# Substitutions in a minibinder against LptC

Target sequence: MDEHGRLKNQLIAETMIHYPDRNATLTAPYMVFYKEAQPTWTVRAELAEVSPDGNQVWLIGNTILGQQQKTMEIISRDVWVQLDSEQAETIAPTTLISNYGKTHSIGMRVFLSTERVDLLSHVRGHYVLP

Starting binder sequence: MELSYEIESDDRVVFDFKGDLISLRLPDSDRPITLFYRADDPSKITADEVVVESSDGKKLIIRRLN

The predicted pose of the binder on its target:
Amino acid sequence: MDEHGRLKNQLIAETMIHYPDRNATLTAPYMVFYKEAQPTWTVRAELAEVSPDGNQVWLIGNTILGQQQKTMEIISRDVWVQLDSEQAETIAPTTLISNYGKTHSIGMRVFLSTERVDLLSHVRGHYVLP
Amino acid sequence: MELSYEIESDDRVVFDFKGDLISLRLPDSDRPITLFYRADDPSKITADEVVVESSDGKKLIIRRLN
Repeated sequence: MDEHGRLKNQLIAETMIHYPDRNATLTAPYMVFYKEAQPTWTVRAELAEVSPDGNQVWLIGNTILGQQQKTMEIISRDVWVQLDSEQAETIAPTTLISNYGKTHSIGMRVFLSTERVDLLSHVRGHYVLP
Repeated sequence: MELSYEIESDDRVVFDFKGDLISLRLPDSDRPITLFYRADDPSKITADEVVVESSDGKKLIIRRLN
């Protein structure tokens, strides 16, 4: 948490257009989230819009979320991030990919300070365990 | 020996990743099903099908395919 009670994060982009009273627009955004100085999640997208207070980030287009210390990825699109609630979510088709399998859903919610992922509906997965 | 599983739900499924383990449950259930555990773990899935059902009728189904 930073001194404002938000989930600590870094946001890097190739370009940014900033406006004092409306959303900023970023290309090729890359976010890294932290809990207790340890990275938890990374997120990449084609574009982002960031609210003037920085609390809301709308990740637009193809979006890939990765858990920093694991070989797990979530591929989706059009993800809404709210830093004060520490969540990223979408209603778009989603694929969760791990070492041993994949799960598809319609929609997902990621809890950015934890290792929890909710797949929201129409959940179908296949796994092969050693 | 490799075991193949199919996971199915029409409803929300909670995934928790703890190291190499993946736990699945319905949001209102305290009965997680763990994948990717040790071979000697007593919680290992041994049935052909495990069904978790919430009080409001939502289901999470895990089927062993082999």

The target was LptC, the periplasmic protein of the lipopolysaccharide export ABC transporter, from Candidatus Thiomargarita nelsonii, and the sequence shown may be one domain of it. The binder had 66 residues. All structures and effects described here are model predictions, untested by experiment.

The site centred on target residues Glu115 to Pro130, two strands joined by a loop. In the starting design, the binder's first strand made backbone hydrogen bonds along the target's Val123 to Leu129, and its second strand did so along Glu115 to Leu119. Binder side chains also met the target's hydrophobic Met72, Leu96, Val117, Leu119, Val123, Tyr127 and Leu129, and formed salt bridges with its Asp118 and Arg124.

## D16E/G19P

Binder Asp16, on the second strand, only grazed the target's Glu115 and Arg116, while Gly19, in a loop, lightly brushed the target's Lys70. The pair of substitutions was predicted to be beneficial, and this variant became the best design so far.

Glu16 lay against target Arg116, and Pro19 made no lasting contact. Binder Phe15 gained contact with target Val123, while binder Leu35 lost target Tyr127. Glutamate's longer reach may have helped, or proline may have stiffened the loop, but neither was tried alone.

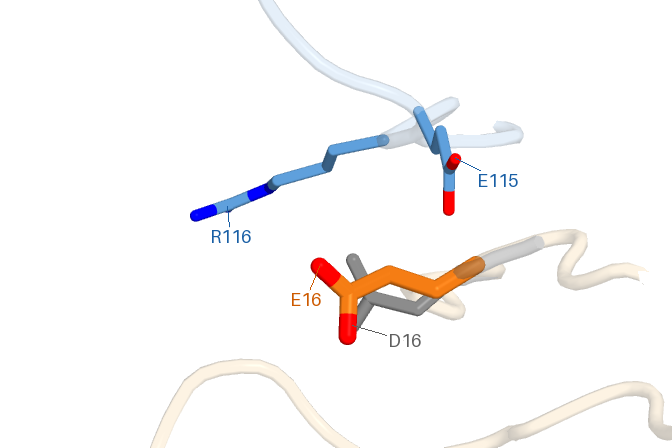
The D16E substitution beside target Glu115 and Arg116, with the old side chain in gray, the new one in orange and target residues in blue. The close-ups each come from a single predicted structure, whose polar contacts are dashed; the text follows the consensus of the predictions, so the two can differ.

## Y5F/L65K

Tyr5, on the binder's first strand, made a backbone hydrogen bond with target Tyr127 and rested against target Leu129. Leu65, near the binder's C-terminus, had marginal contact with target His126. Compared with the best design so far, the variant was predicted to be deleterious and was dropped.

Phe5 kept the tyrosine's contacts, Lys65 had no steady partner, and binder Glu8 lost its salt bridge with target Arg124. That loss may have contributed, but the cost could not be assigned to either substitution.

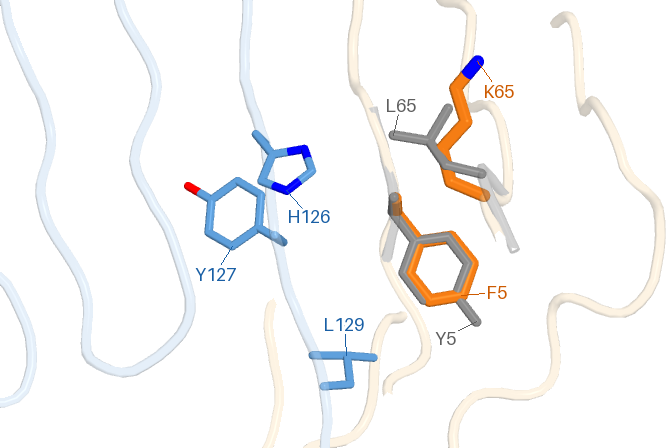
Y5F and L65K with target His126, Tyr127 and Leu129.

## F36A

Phe36, on the binder's fourth strand, had initially leaned on target Tyr100, but in the best design so far it only skimmed target Leu129 and Pro130. Alanine here was predicted to be beneficial. The resulting D16E/G19P/F36A design became the best so far.

Ala36 retained only faint contact with Leu129, while neighbouring binder Leu35 regained target Tyr127. Removing a bulky ring that did little at the interface may have let this strand settle against the target.

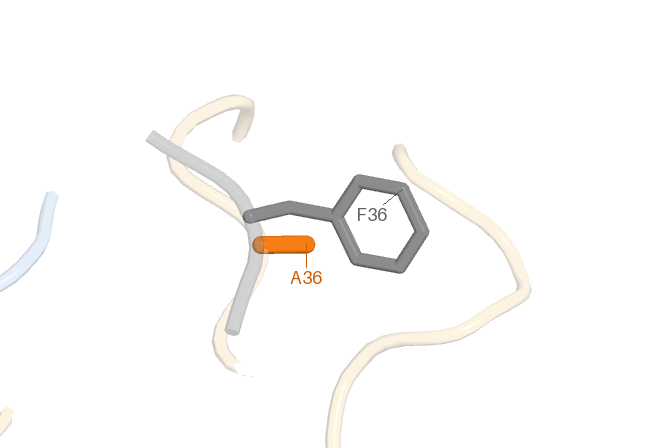
The F36A substitution, with no target residue near enough to be drawn.

## L3M/R12I

Binder Leu3 made a first-strand backbone hydrogen bond with target Leu129. Binder Arg12, in the loop before the second strand, lay against target Asp118 and Leu120, with a salt bridge to the former and a backbone hydrogen bond to the latter. It also sat near the target's like-charged Arg109. Together the substitutions were predicted to be neutral and were not kept.

Met3 preserved the backbone bond. Ile12 still touched Asp118 and Leu120 but lost the salt bridge and backbone bond, and binder Asp10 lost its backbone bond to target His122. Relief from repulsion by Arg109 may have offset these losses.

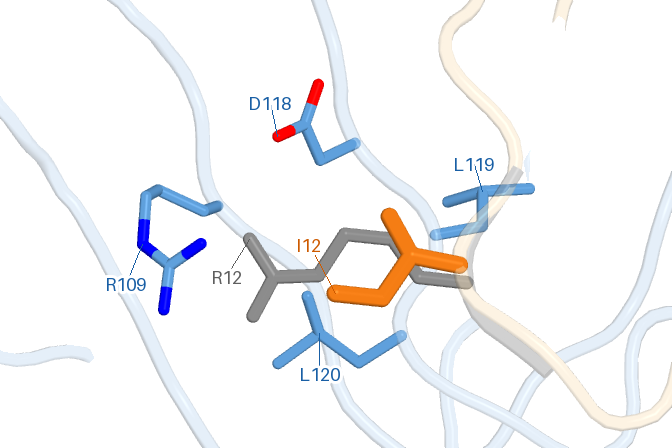
R12I among target Arg109, Asp118, Leu119 and Leu120.

## F15M

Phe15, on the binder's second strand, nestled against target Thr103, Leu119 and Val123 and made a backbone hydrogen bond with target Val117. The predicted effect of methionine was neutral, so phenylalanine stayed.

Met15 kept the backbone bond and the Leu119 contact, but no longer reached Thr103 or Val123. A flexible hydrophobic chain apparently covered enough of this patch to stand in for the ring.

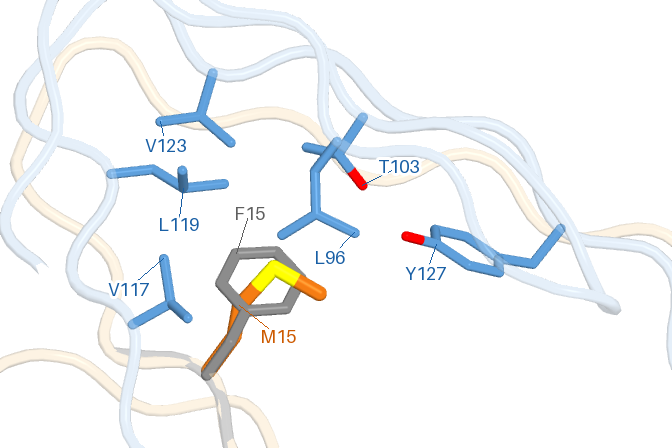
F15M with target Leu96, Thr103, Val117, Leu119, Val123 and Tyr127.

## V13H

Binder Val13 began the second strand, its backbone hydrogen-bonded to target Leu119 and its side chain against target Val123. Histidine was predicted to be strongly deleterious and was discarded.

The complex could not be modelled with confidence, leaving no new contacts to interpret. A plausible reason was that the polar imidazole ring fitted poorly in the hydrophobic space next to Val123.

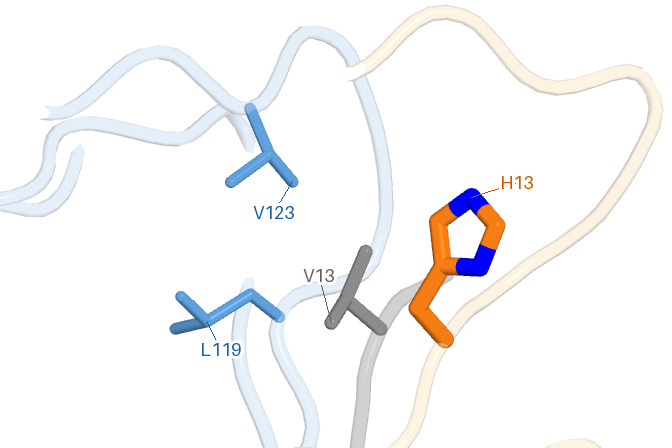
V13H next to target Leu119 and Val123.

## F15H

This variant returned to binder Phe15 and its contacts with target Thr103, Val117, Leu119 and Val123. The substitution was predicted to be strongly deleterious, and the best design so far stood.

His15 kept the backbone bond to Val117 and lay against Val117 and Leu119, but lost Thr103 and Val123. Methionine had lost those same contacts without penalty, so polarity was the likelier problem. Burying histidine's nitrogens among aliphatic side chains strips away their water without supplying new hydrogen-bond partners.

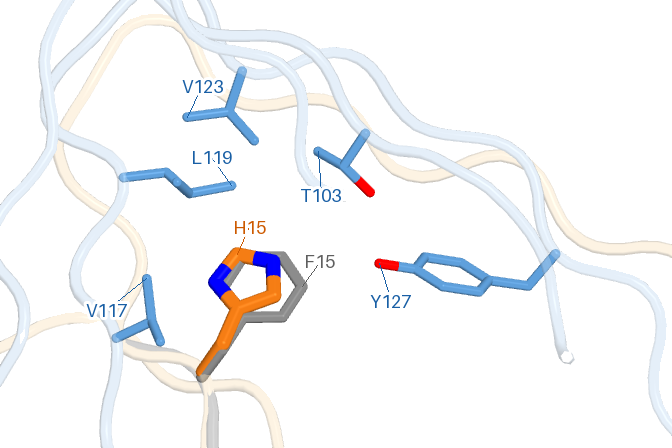
F15H with target Thr103, Val117, Leu119, Val123 and Tyr127.

## R12E

This substitution reversed the charge of binder Arg12, which formed a salt bridge with target Asp118, contacted target Leu120 and sat near target Arg109. It was predicted to be neutral and was not carried forward.

Glu12 formed a salt bridge with Arg109 and now faced a like charge in Asp118, while the packing and the backbone bond to Leu120 persisted. With opposite target charges on either side, each sign probably bought one attraction at the price of one repulsion.

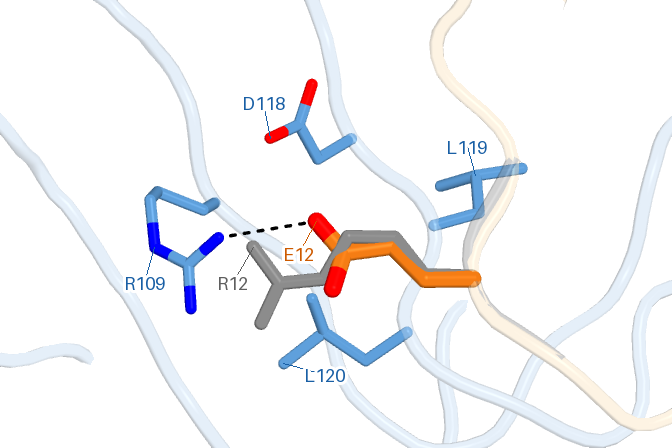
R12E with target Arg109, Asp118, Leu119 and Leu120.

## R12V/L35I

Binder Arg12, the partner of target Asp118 and Leu120, was changed along with fourth-strand Leu35, which rested on target Tyr127 and Leu129. The combination was predicted to be deleterious and was set aside.

Val12 kept the packing and backbone bond but had no salt bridge, Ile35 touched only Leu129, and binder Asp10 lost its backbone bond to target His122. The salt bridge and the Asp10 bond had also vanished in the neutral L3M/R12I variant, which cast some suspicion on the beta-branched Ile35. However, neither substitution was isolated.

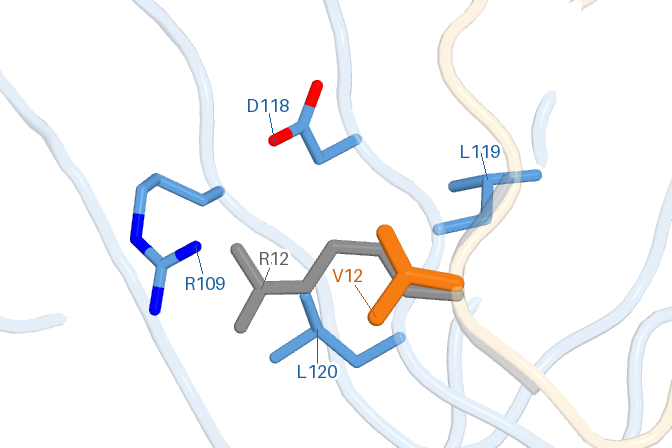
R12V with target Arg109, Asp118, Leu119 and Leu120.

## V14Y/F15Q

On the binder's second strand, Val14 lay against target Arg116, and Phe15 covered target Thr103, Leu119 and Val123. Replacing both was predicted to be strongly deleterious, so neither substitution was retained.

Tyr14 touched target Arg116 and Asp118. Gln15 kept the backbone bond to target Val117 and hydrogen-bonded to target Tyr127, but gave up the hydrophobic packing. Binder Ile22 gained target Tyr100, while the binder's Arg12 lost its salt bridge and its Glu16 lost Arg116. A polar group at position 15 was a likely cause, given the histidine result, although the bulky Tyr14 may also have disturbed its neighbours.

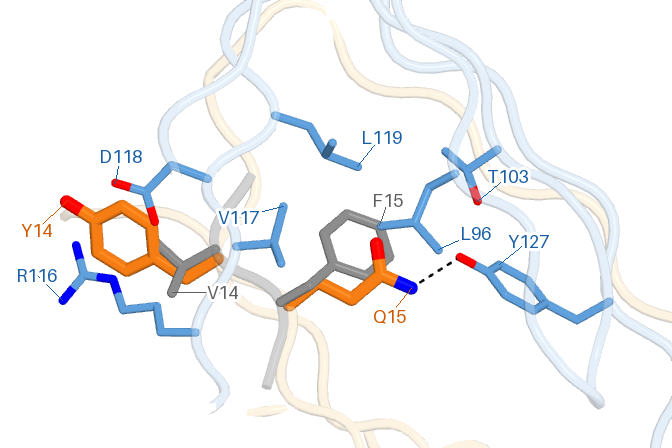
V14Y and F15Q with target residues including Thr103, Arg116, Val117, Asp118, Leu119 and Tyr127.

## F15Y

Here a hydroxyl was added to binder Phe15, whose ring met target Thr103, Leu119 and Val123. The prediction was neutral, and the best design so far was unchanged.

Tyr15 hydrogen-bonded to Thr103, lay against Thr103, Val117 and Leu119, and kept its backbone bond. Binder Phe17 gained a backbone bond to target Glu115, while binder Leu35 lost target Tyr127. Unlike histidine or glutamine, tyrosine retained a large hydrophobic ring, and its polar tip found a partner, which probably explained the tolerance.

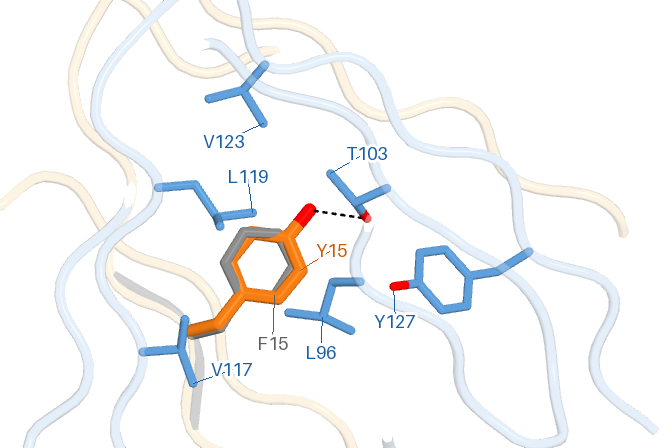
F15Y with target Leu96, Thr103, Val117, Leu119, Val123 and Tyr127.

## Y5Q

Binder Tyr5 paired with the backbone of target Tyr127 and laid its ring on target Leu129. Glutamine in its place was predicted to be strongly deleterious and was rejected.

Gln5 kept the backbone bond but lost Leu129. The binder's Leu3 and Ser4 picked up target Leu129 and Val128, respectively, and its Phe17 bonded to target Glu115. Meanwhile, binder Phe15 lost target Val123 and binder Glu16 lost target Arg116. Backbone pairing alone seemed insufficient here, with the ring probably needed to cover Leu129.

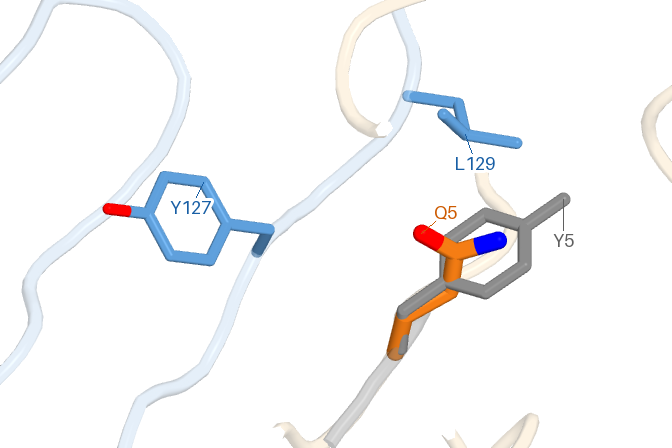
Y5Q beside target Tyr127 and Leu129.

## I22V

Ile22, on the binder's third strand, pressed against target Tyr127. Shortening it to valine was predicted to be neutral, and isoleucine remained.

Val22 only grazed Tyr127, and binder Phe17 again gained the backbone bond to target Glu115. The binder's Ile7 and Leu35 also contacted Tyr127, which may have made close packing from position 22 dispensable.

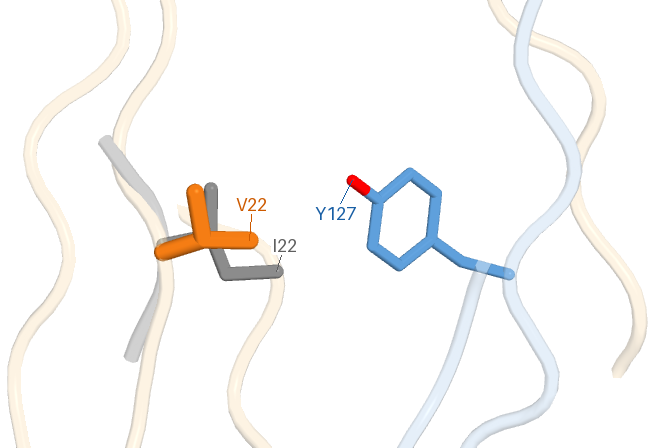
I22V beside target Tyr127.

## E2Q

Glu2, near the binder's N-terminus, lay against target Val128. Removing its charge had a neutral predicted effect, and the variant was not adopted.

Gln2 made the same contact, and the bond between binder Phe17 and target Glu115 reappeared. The glutamate had formed no salt bridge with the target, so a similarly shaped amide could presumably do the same job.

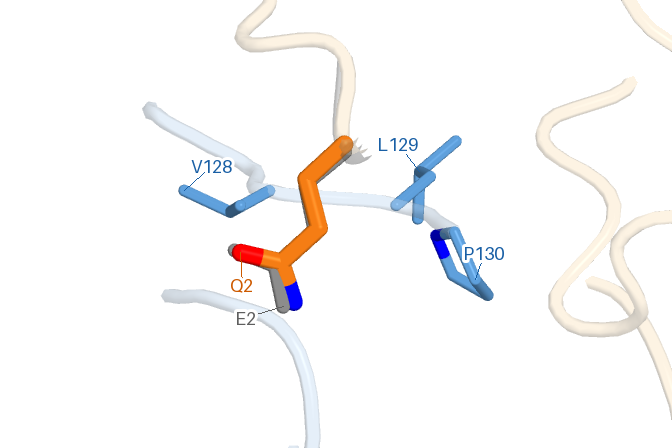
E2Q with target Val128, Leu129 and Pro130.

## D10Q

Asp10, in the loop after the binder's first strand, made a backbone hydrogen bond with target His122 and a salt bridge with target Arg124. Glutamine was predicted to be neutral and was not taken forward.

Gln10 kept the backbone bond and added a further hydrogen bond to His122. Target Arg124 lost its salt bridges with binder positions 8 and 10 and its hydrogen bond with binder Ser9, but paired with binder Glu6 instead. Binder Phe17 gained target Glu115 and Val117. The nearby acidic residues seemed able to cover for one another.

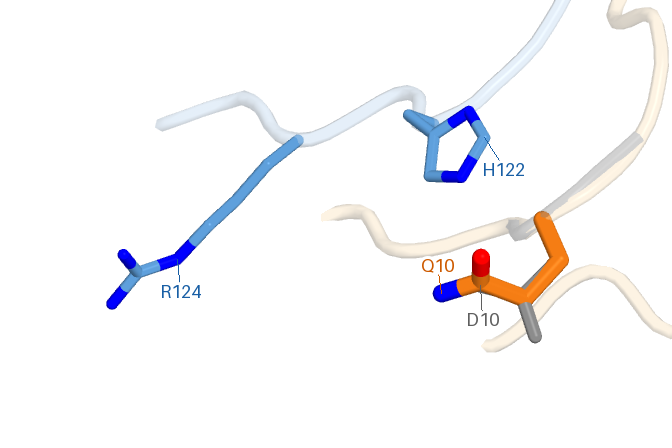
D10Q with target His122 and Arg124.

## V13L

This substitution enlarged binder Val13, which contacted target Val123 and paired with the backbone of target Leu119. Leucine was predicted to be neutral, so valine was retained.

Leu13 preserved both interactions. Binder Arg12 came near the like-charged target Arg116, binder Phe17 bonded to target Glu115, and binder Tyr37 lost target Leu129. Set beside histidine, this result suggested that the position accepted some extra bulk if it was aliphatic.

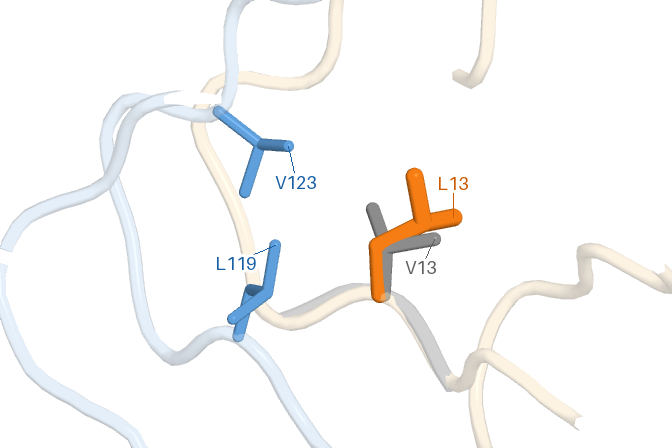
V13L next to target Leu119 and Val123.

## Y37F

Tyr37, in the loop after the binder's fourth strand, rested against target Tyr100 and Leu129. Removing its hydroxyl was predicted to be neutral and left the best design so far in place.

Phe37 kept both contacts and added target Tyr127 and Val128. Binder Asp20 hydrogen-bonded to Tyr100, and binder Phe17 gained target Glu115 and Val117. The hydroxyl appeared dispensable, but the contacts did not explain why the broader packing brought no gain.

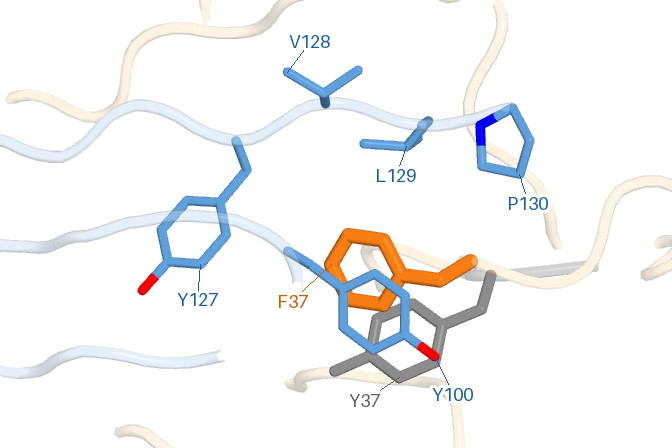
Y37F with target Tyr100, Tyr127, Val128, Leu129 and Pro130.

## The final design and what the target wants

The best design overall was D16E/G19P/F36A, predicted to improve on the start and modelled with a confident interface.

Final binder sequence: MELSYEIESDDRVVFEFKPDLISLRLPDSDRPITLAYRADDPSKITADEVVVESSDGKKLIIRRLN

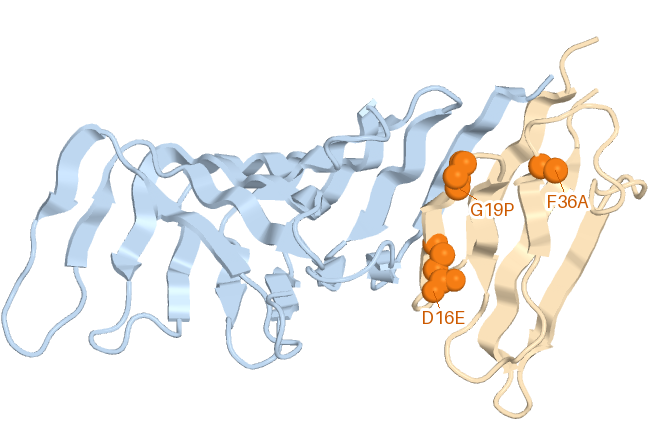
The final complex, with the target in pale blue, the binder in pale orange and the side chains that differ from the start as orange spheres.

The predictions favored a binder that paired its first two strands with the target's backbone from Val117 to Leu129 and backed that pairing with hydrophobic side chains. Binder position 13 suited valine or leucine against target Val123. Position 15 suited phenylalanine, methionine or tyrosine against target Leu119 and its neighbours. Position 5 did best with tyrosine over target Leu129, although phenylalanine was only tried alongside another substitution. Binder Ile7, Phe17 and Leu35 added hydrophobic contacts, but the first two were never varied and the last never alone.

Charge was more flexible: binder position 12 accepted either sign, and positions 2 and 10 accepted glutamine. The predictions also favored alanine over phenylalanine at position 36, and Glu16 with Pro19 as a pair. The main thing to avoid was a polar replacement for a hydrophobic anchor, such as glutamine at position 5 or histidine at 13 or 15. At positions 5 and 15, this was predicted to be strongly deleterious even though the backbone hydrogen bonds survived.